# Antibody replacements against a tyrocidine synthase carrier domain

A conserved serine, the attachment point for a phosphopantetheine arm, marks this site on the carrier domain of tyrocidine synthase 2 from Brevibacillus parabrevis. The binder is an antibody Fv.

Target sequence: APQTELEQLLAGIWADVLGIKQVGTQDNFFELGGDSIKAIQVSTRLNASGWTLAMKELFQYPTIEEAALRVIPNS

Starting antibody: VH: QITLKESGPTLVKPTQTLTLTCTFSGFSLSTNNMLVSWIRQPPGKALEWLASIFSDDHKHYNPSLKSRLTVTKDTSKNQVVLTMTNMDPVDTATYYCARLDDVDFEYWGQGTLVTVSS VL: DIQMTQSPSSLSTSVGDRVTITCRASQDISRNLAWYQQKPGKAPKLLIYDAYHLASGVASRFSGSGSGTDFTFTISSLQPEDVATYFCQQSNAGSSTFGQGTKLEIK

Backbone model:
Amino acid sequence: APQTELEQLLAGIWADVLGIKQVGTQDNFFELGGDSIKAIQVSTRLNASGWTLAMKELFQYPTIEEAALRVIPNS
Amino acid sequence: QITLKESGPTLVKPTQTLTLTCTFSGFSLSTNNMLVSWIRQPPGKALEWLASIFSDDHKHYNPSLKSRLTVTKDTSKNQVVLTMTNMDPVDTATYYCARLDDVDFEYWGQGTLVTVSS
Amino acid sequence: DIQMTQSPSSLSTSVGDRVTITCRASQDISRNLAWYQQKPGKAPKLLIYDAYHLASGVASRFSGSGSGTDFTFTISSLQPEDVATYFCQQSNAGSSTFGQGTKLEIK
Repeated sequence: APQTELEQLLAGIWADVLGIKQVGTQDNFFELGGDSIKAIQVSTRLNASGWTLAMKELFQYPTIEEAALRVIPNS
Repeated sequence: QITLKESGPTLVKPTQTLTLTCTFSGFSLSTNNMLVSWIRQPPGKALEWLASIFSDDHKHYNPSLKSRLTVTKDTSKNQVVLTMTNMDPVDTATYYCARLDDVDFEYWGQGTLVTVSS
Repeated sequence: DIQMTQSPSSLSTSVGDRVTITCRASQDISRNLAWYQQKPGKAPKLLIYDAYHLASGVASRFSGSGSGTDFTFTISSLQPEDVATYFCQQSNAGSSTFGQGTKLEIK
């Protein structure tokens, strides 16, 4: 289960973008049906919340617990 | 209105390097949350994806062609550039650039035919 | 590497008929599939994305369905302007593959 505010934010965004009810912190974005378009959608929603996750980081670290460590504040 | 236009040489000799430029109008490459792809289509054949570049400069390449491809962007010129080395007659195709964003917009350039022959 | 197999390779039918084209992915791609229309000498035009969603400005006679590995594209009532080649595209994990296309003609 998501434990930090960032993990909870990411889990909510991923669930919405992927069209599923729940995302576990060890679930892989791309195995859940993520693709390049959905990665862009995640980035858009995350930016709207004040945060940035680089595409390189999402593709390299595709779970919530990994990706949350790579999220940074918007400039 | 968003438009894309491919430009570059239409005739290339075998072994030469092809450089194609995709120029955007009605849209800035500094806009977040999009990607630009290069796709080619040999005459009478299926489309083949070559490379993609995201707005944050992350890149992906077709694995079978990766050693020959480089994609870059120049935000100040509103351009995305594809370089493909060691051209061969089998690389003769129409080359397209296409833009994809998070709002179900997908825009394609008109394409440019590149012929590779001696 | 995900392969897309499209069927049929060509189809000839009458105005007003229902047209069905299928794509099969070599592995589960969820709903990450788009359908395109391409007329001779023109760039492809996106019709359907995310398996089901009609792209902006696309006529409602076009539809898509499926998930996982098996996908279907339908034209509910063929119109003369629908003569074109149709193909699917998957985008998964940063790469993309196109189906070989289905040439649609009017009898």

All structures and outcomes here are computed, and none is measured in a laboratory. Antibody residues carry HC (heavy chain) or LC (light chain) and are numbered sequentially along each chain. Residues without a prefix, such as that serine, Ser36, belong to the target. Each candidate is made from and compared with the reference, the best design so far.

## 1. LC S30H

What does LC S30H do in CDR-L1?

Predicted affinity increases greatly. The serine only grazes Gly33, whereas histidine rests against both Leu32 and Gly33, so the larger ring probably covers surface that serine cannot reach. This candidate becomes the reference.

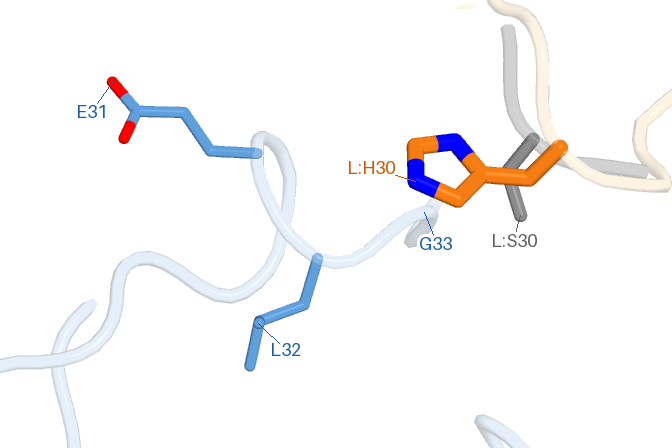
LC S30H beside Glu31, Leu32 and Gly33, with the old side chain gray, the new one orange and target residues blue. In every panel, a dashed line is a polar contact in that particular model; the text goes by what most predictions agree on, which may be fewer bonds.

## 2. HC N33D and HC H58F

How does HC N33D in CDR-H1 fare with HC H58F in CDR-H2?

Predicted binding is essentially unchanged, and the reference stays. Like asparagine, aspartate hydrogen-bonds to Ser43, Thr44 and Asn47, though it meets Thr44 at the backbone. Phenylalanine covers Met55, Lys56 and Phe59 as histidine does. Both replacements roughly preserve shape, which may explain the tolerance.

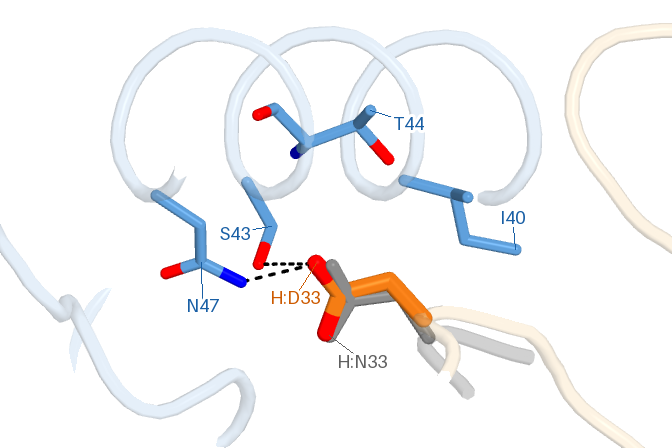
HC N33D with Ile40, Ser43, Thr44 and Asn47.

## 3. HC H60W

What follows from HC H60W in CDR-H2?

The modelled interaction gets weaker, so the replacement is dropped. Tryptophan keeps the Phe59 contact and adds Met55, but HC Leu35 loses Ile40, HC Phe54 loses Phe59 and HC His58 loses Met55. Despite some gains elsewhere, the bulky ring seems to unsettle its neighbours.

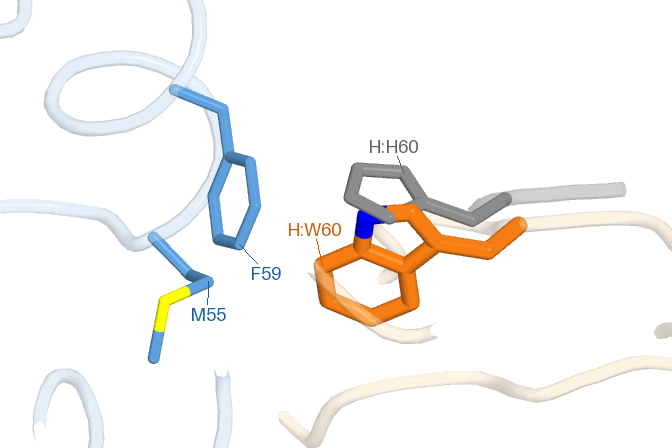
HC H60W with Met55 and Phe59.

## 4. LC N32H

What is the effect of LC N32H in CDR-L1?

Predicted binding is sharply reduced, and the reference stands. Asparagine lies against Asp35 and hydrogen-bonds to Lys38 and the Gly33 backbone. A ring may be unable to match that amide's geometry, but the candidate cannot be placed reliably, so its contacts are unknown.

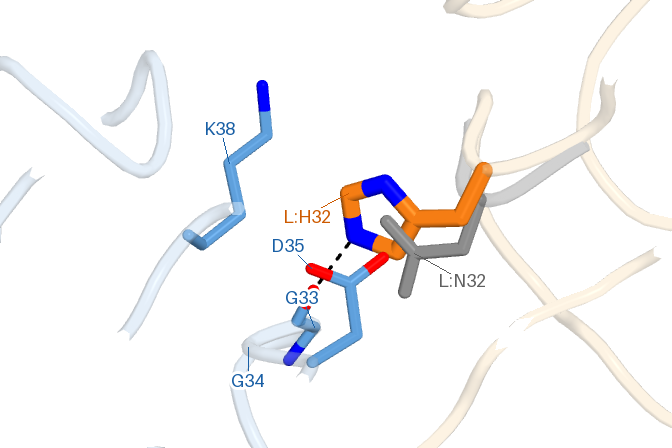
LC N32H with Gly33, Asp35 and Lys38.

## 5. HC H58F and LC A93R

What happens when HC H58F joins LC A93R in CDR-L3?

Predicted affinity increases slightly, and both replacements enter the reference. Phenylalanine again keeps the contacts with Met55, Lys56 and Phe59. Arginine settles against Phe30, which alanine only brushes. Its longer reach is a plausible contributor, although neither replacement is tested alone.

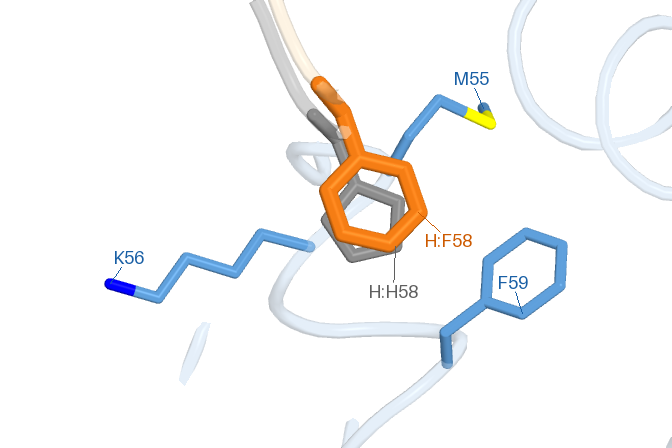
HC H58F with Met55, Lys56 and Phe59.

## 6. LC D50E and LC S91Y

Where do LC D50E in CDR-L2 and LC S91Y in CDR-L3 lead?

Predicted affinity stays about level, and neither is kept. Glutamate preserves the salt bridge to Lys38 but brings its negative charge near Asp35. Tyrosine trades serine's hydrogen bond to Asp35 for packing, so gains and costs may cancel.

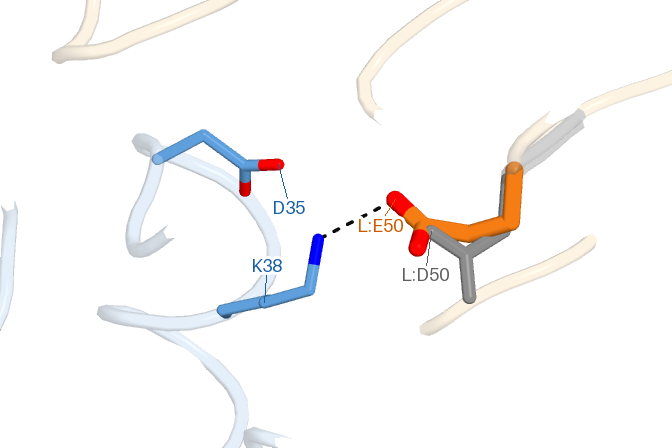
LC D50E with Asp35 and Lys38.

## 7. HC N33D and HC D102I

What comes of HC N33D together with HC D102I in CDR-H3?

This candidate is predicted to bind more weakly and is set aside. Isoleucine retains the contacts with Ile40 and Gln41 and adds Thr44. HC Asp33, however, makes none of asparagine's hydrogen bonds to Ser43, Thr44 and Asn47. Since it does bond there in candidate 2, the loss may depend on the combination.

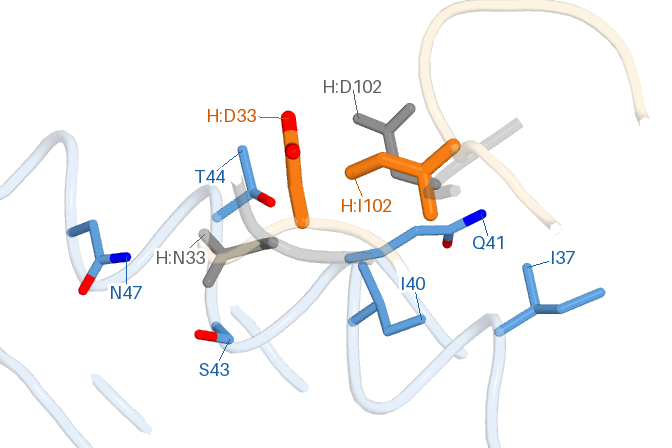
HC D102I and HC N33D with Ile40, Gln41, Ser43, Thr44 and Asn47.

## 8. LC N92S and LC R93Y

How does the design respond to LC N92S and LC R93Y in CDR-L3?

The modelled interaction is about as strong as before, leaving the reference in place. Serine gives up only faint contacts with Phe30, Gly34 and Asp35. Tyrosine keeps arginine's contact with Phe30 and reaches Glu31, apparently an adequate substitute in this pairing.

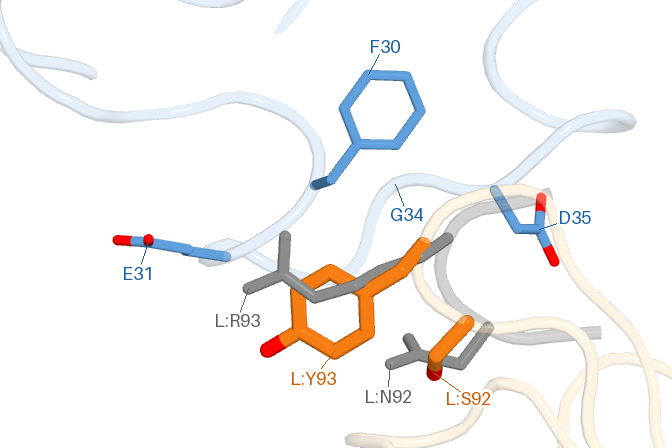
LC R93Y and LC N92S with Phe30, Glu31, Gly34 and Asp35.

## 9. HC D102V and LC R93Y

What if LC R93Y comes with HC D102V?

Predicted affinity decreases, and the pair is discarded. Tyrosine again meets Phe30 and Glu31, and valine keeps the contacts with Ile40 and Gln41, but HC Asn33 lets go of Ser43. Comparison with candidate 8 casts suspicion on valine without isolating it.

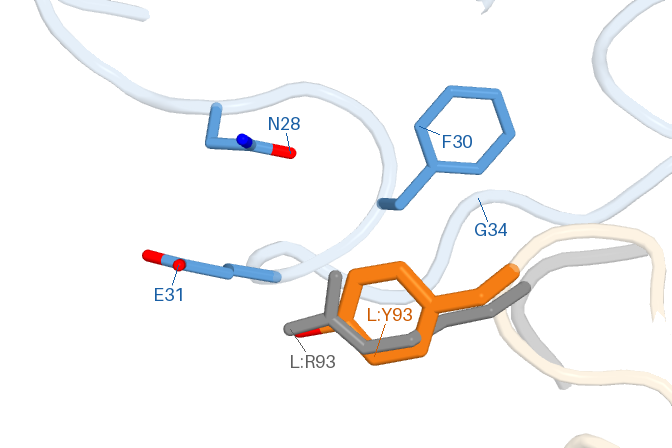
LC R93Y with Asn28, Phe30, Glu31 and Gly34.

## 10. LC N32R

How does LC N32R compare with the reference?

The modelled interaction gets much weaker, so asparagine stays. No trustworthy arrangement of the complex emerges. Arginine might repel Lys38, but histidine also fares badly here, suggesting a need for the compact amide that links Gly33 and Lys38.

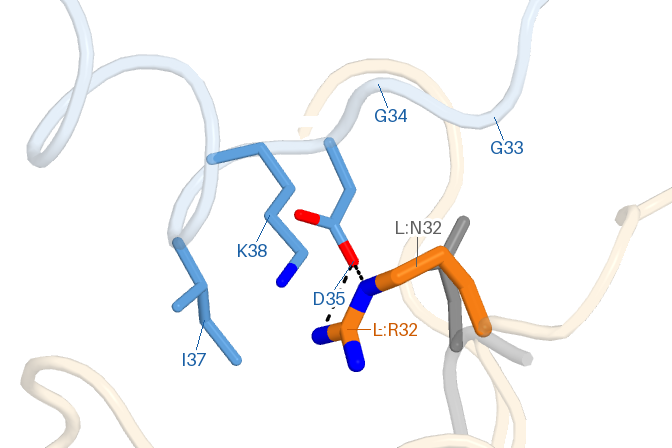
LC N32R with Gly33, Asp35, Ile37 and Lys38.

## 11. LC G94V

What does LC G94V change in CDR-L3?

Predicted affinity decreases steeply, and glycine is retained. It only skims Asp35, Ser36 and Phe59, and the valine candidate yields no dependable structure to inspect. A branched side chain may lack room, or the loop may need glycine's backbone freedom.

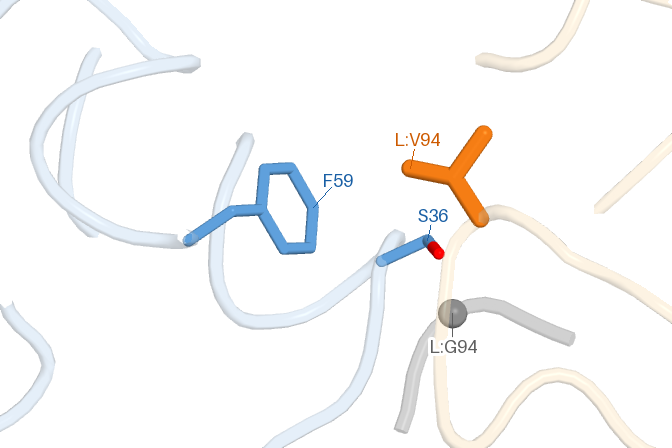
LC G94V with Ser36 and Phe59.

## 12. HC F54V and HC D102H

What results from HC F54V in CDR-H2 plus HC D102H?

Predicted binding is greatly reduced, and the reference holds. Phenylalanine spans Ser36, Ile40, Met55 and Phe59, while valine reaches only Met55. Histidine leaves Ile40 to lie against Gln41 and Thr44, its backbone bonding to Gln41. Lost hydrophobic coverage is a likely cost, though both replacements may contribute.

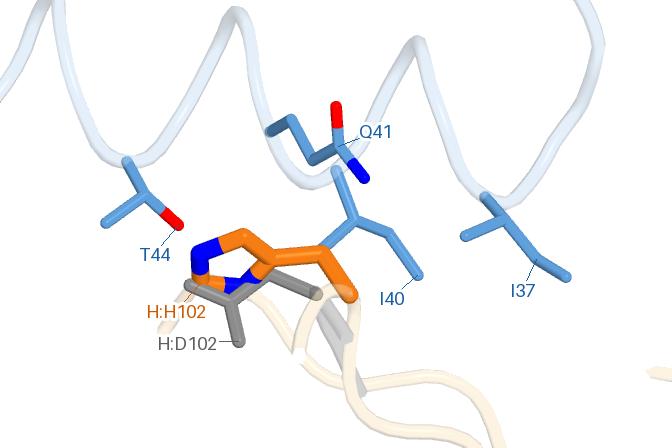
HC D102H with Ile37, Ile40, Gln41 and Thr44.

## 13. HC F105K

What happens with HC F105K in CDR-H3?

The candidate is predicted to bind more tightly and becomes the reference. Neither side chain touches the target consistently, so direct contacts do not explain this. An indirect adjustment is possible: HC Asp104 gains a hydrogen bond to Gln41, HC Leu35 meets Ser36, and LC Arg31 no longer sits near the similarly charged Lys38.

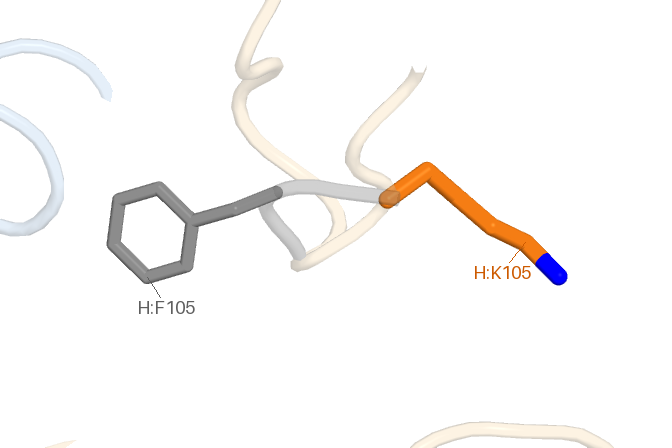
HC F105K, with the old binder laid onto the new pose and no target residue close enough to draw.

## 14. HC N33D and LC R93Y

How do HC N33D and LC R93Y behave together?

Predicted affinity decreases markedly, and neither is adopted. Aspartate bonds to Ser43 and Thr44 but misses Asn47. In the current reference, LC Arg93 makes a backbone-to-backbone hydrogen bond with Gly34, which tyrosine lacks. HC Asp102 also loses its packing against Ile40 and Gln41. Replacements tolerated in earlier pairings can evidently be costly in another setting.

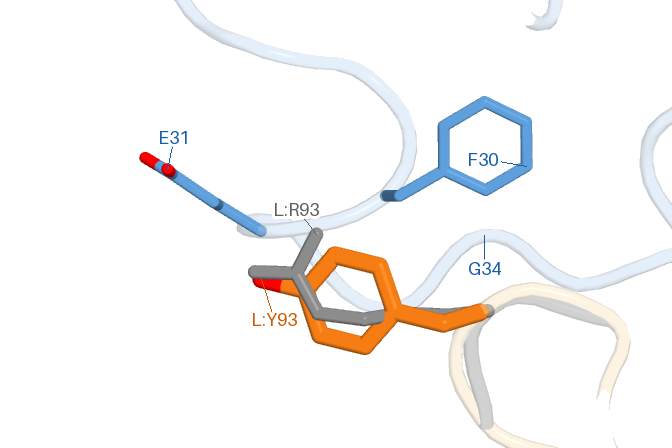
LC R93Y with Phe30, Glu31 and Gly34.

## 15. HC D104L and LC R93Y

What about HC D104L in CDR-H3 alongside LC R93Y?

Predicted binding is reduced, so the reference remains. Leucine touches Gln41, but its nonpolar side chain cannot form aspartate's hydrogen bond. Tyrosine again lacks the backbone bond to Gly34, and HC Asp102 again loses Ile40 and Gln41. Any of these losses could matter.

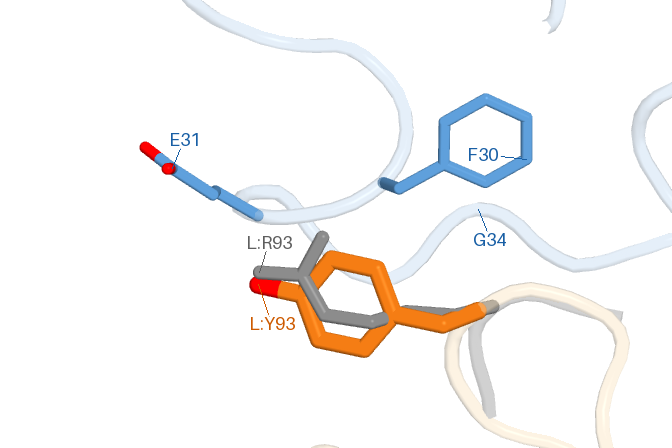
LC R93Y near Phe30, Glu31 and Gly34.

## 16. HC D102H and HC D104T

What do HC D102H and HC D104T do in combination?

The modelled interaction gets far weaker, and both aspartates stay. HC Asp102 lies against Ile40, Gln41 and Thr44 and hydrogen-bonds to Thr44, whereas histidine meets only Ile37. Threonine loses the bond to Gln41 and finds no lasting partner. The loop appears to lose its hold on the helix's polar side chains.

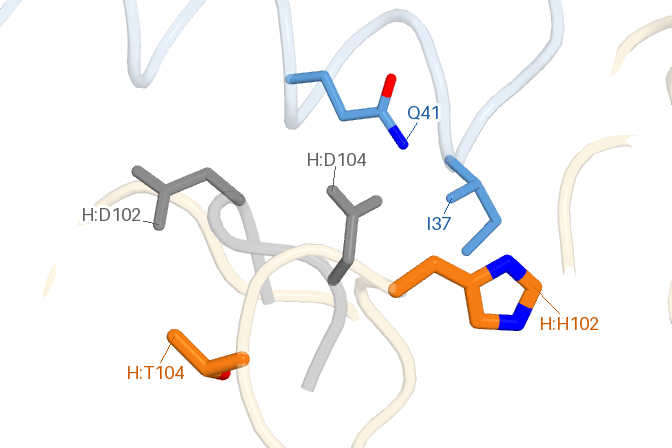
HC D102H and HC D104T with Ile37 and Gln41, the old binder laid onto the new pose.

## 17. HC M34F and HC H60L

What is the result of HC M34F in CDR-H1 with HC H60L?

Predicted binding is improved, and both are carried forward. Leucine nestles against Phe59, which histidine only grazes in the reference. It may suit that aromatic surface without tryptophan's bulk. Phenylalanine, like methionine, scarcely reaches Ile40 but could act within the antibody, so the credit cannot be divided.

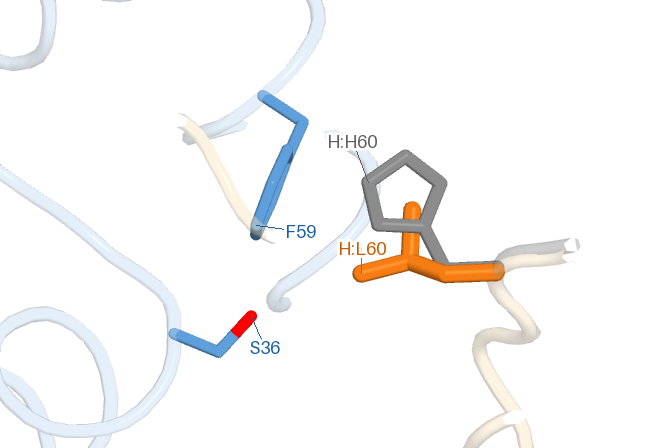
HC H60L with Ser36 and Phe59.

## The resulting design and what the predictions favor

Candidate 17 is the best overall, with a confidently modelled interface and much higher predicted affinity than the start. It carries HC M34F, HC H58F, HC H60L, HC F105K, LC S30H and LC A93R.

Its sequence: VH: QITLKESGPTLVKPTQTLTLTCTFSGFSLSTNNFLVSWIRQPPGKALEWLASIFSDDFKLYNPSLKSRLTVTKDTSKNQVVLTMTNMDPVDTATYYCARLDDVDKEYWGQGTLVTVSS VL: DIQMTQSPSSLSTSVGDRVTITCRASQDIHRNLAWYQQKPGKAPKLLIYDAYHLASGVASRFSGSGSGTDFTFTISSLQPEDVATYFCQQSNRGSSTFGQGTKLEIK

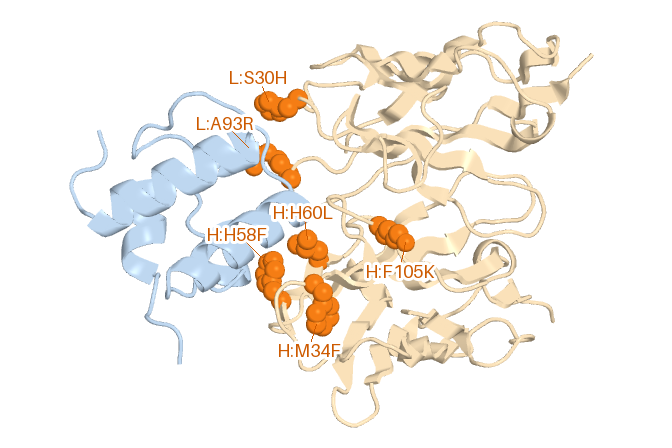
The whole final complex, with the target pale blue, the binder pale orange and side chains that differ from the start as orange spheres.

From Phe30 to Lys38, the predictions favor compact polar partners flanked by longer side chains. LC Asn32 bonds to Gly33 and Lys38, LC Asp50 pairs with Lys38, and LC Ser91 bonds to Asp35. LC His30 and LC Arg93 extend the coverage across Phe30 to Gly33.

Over Ile40, Met55 and Phe59, they favor hydrophobic side chains: aromatic rings at HC 54 and HC 58, and leucine at HC 60. HC Leu100 covers Ile37, and HC Asp56 bonds to the Met55 backbone. Ser43, Thr44 and Asn47 are served most consistently by the amide of HC Asn33. Away from direct contact, lysine is preferred to phenylalanine at HC 105.

The predictions argue against larger side chains at LC Asn32 and LC Gly94, and against tryptophan at HC 60. On the less certain evidence of paired replacements, they also discourage shrinking HC Phe54 or replacing HC Asp102 or HC Asp104.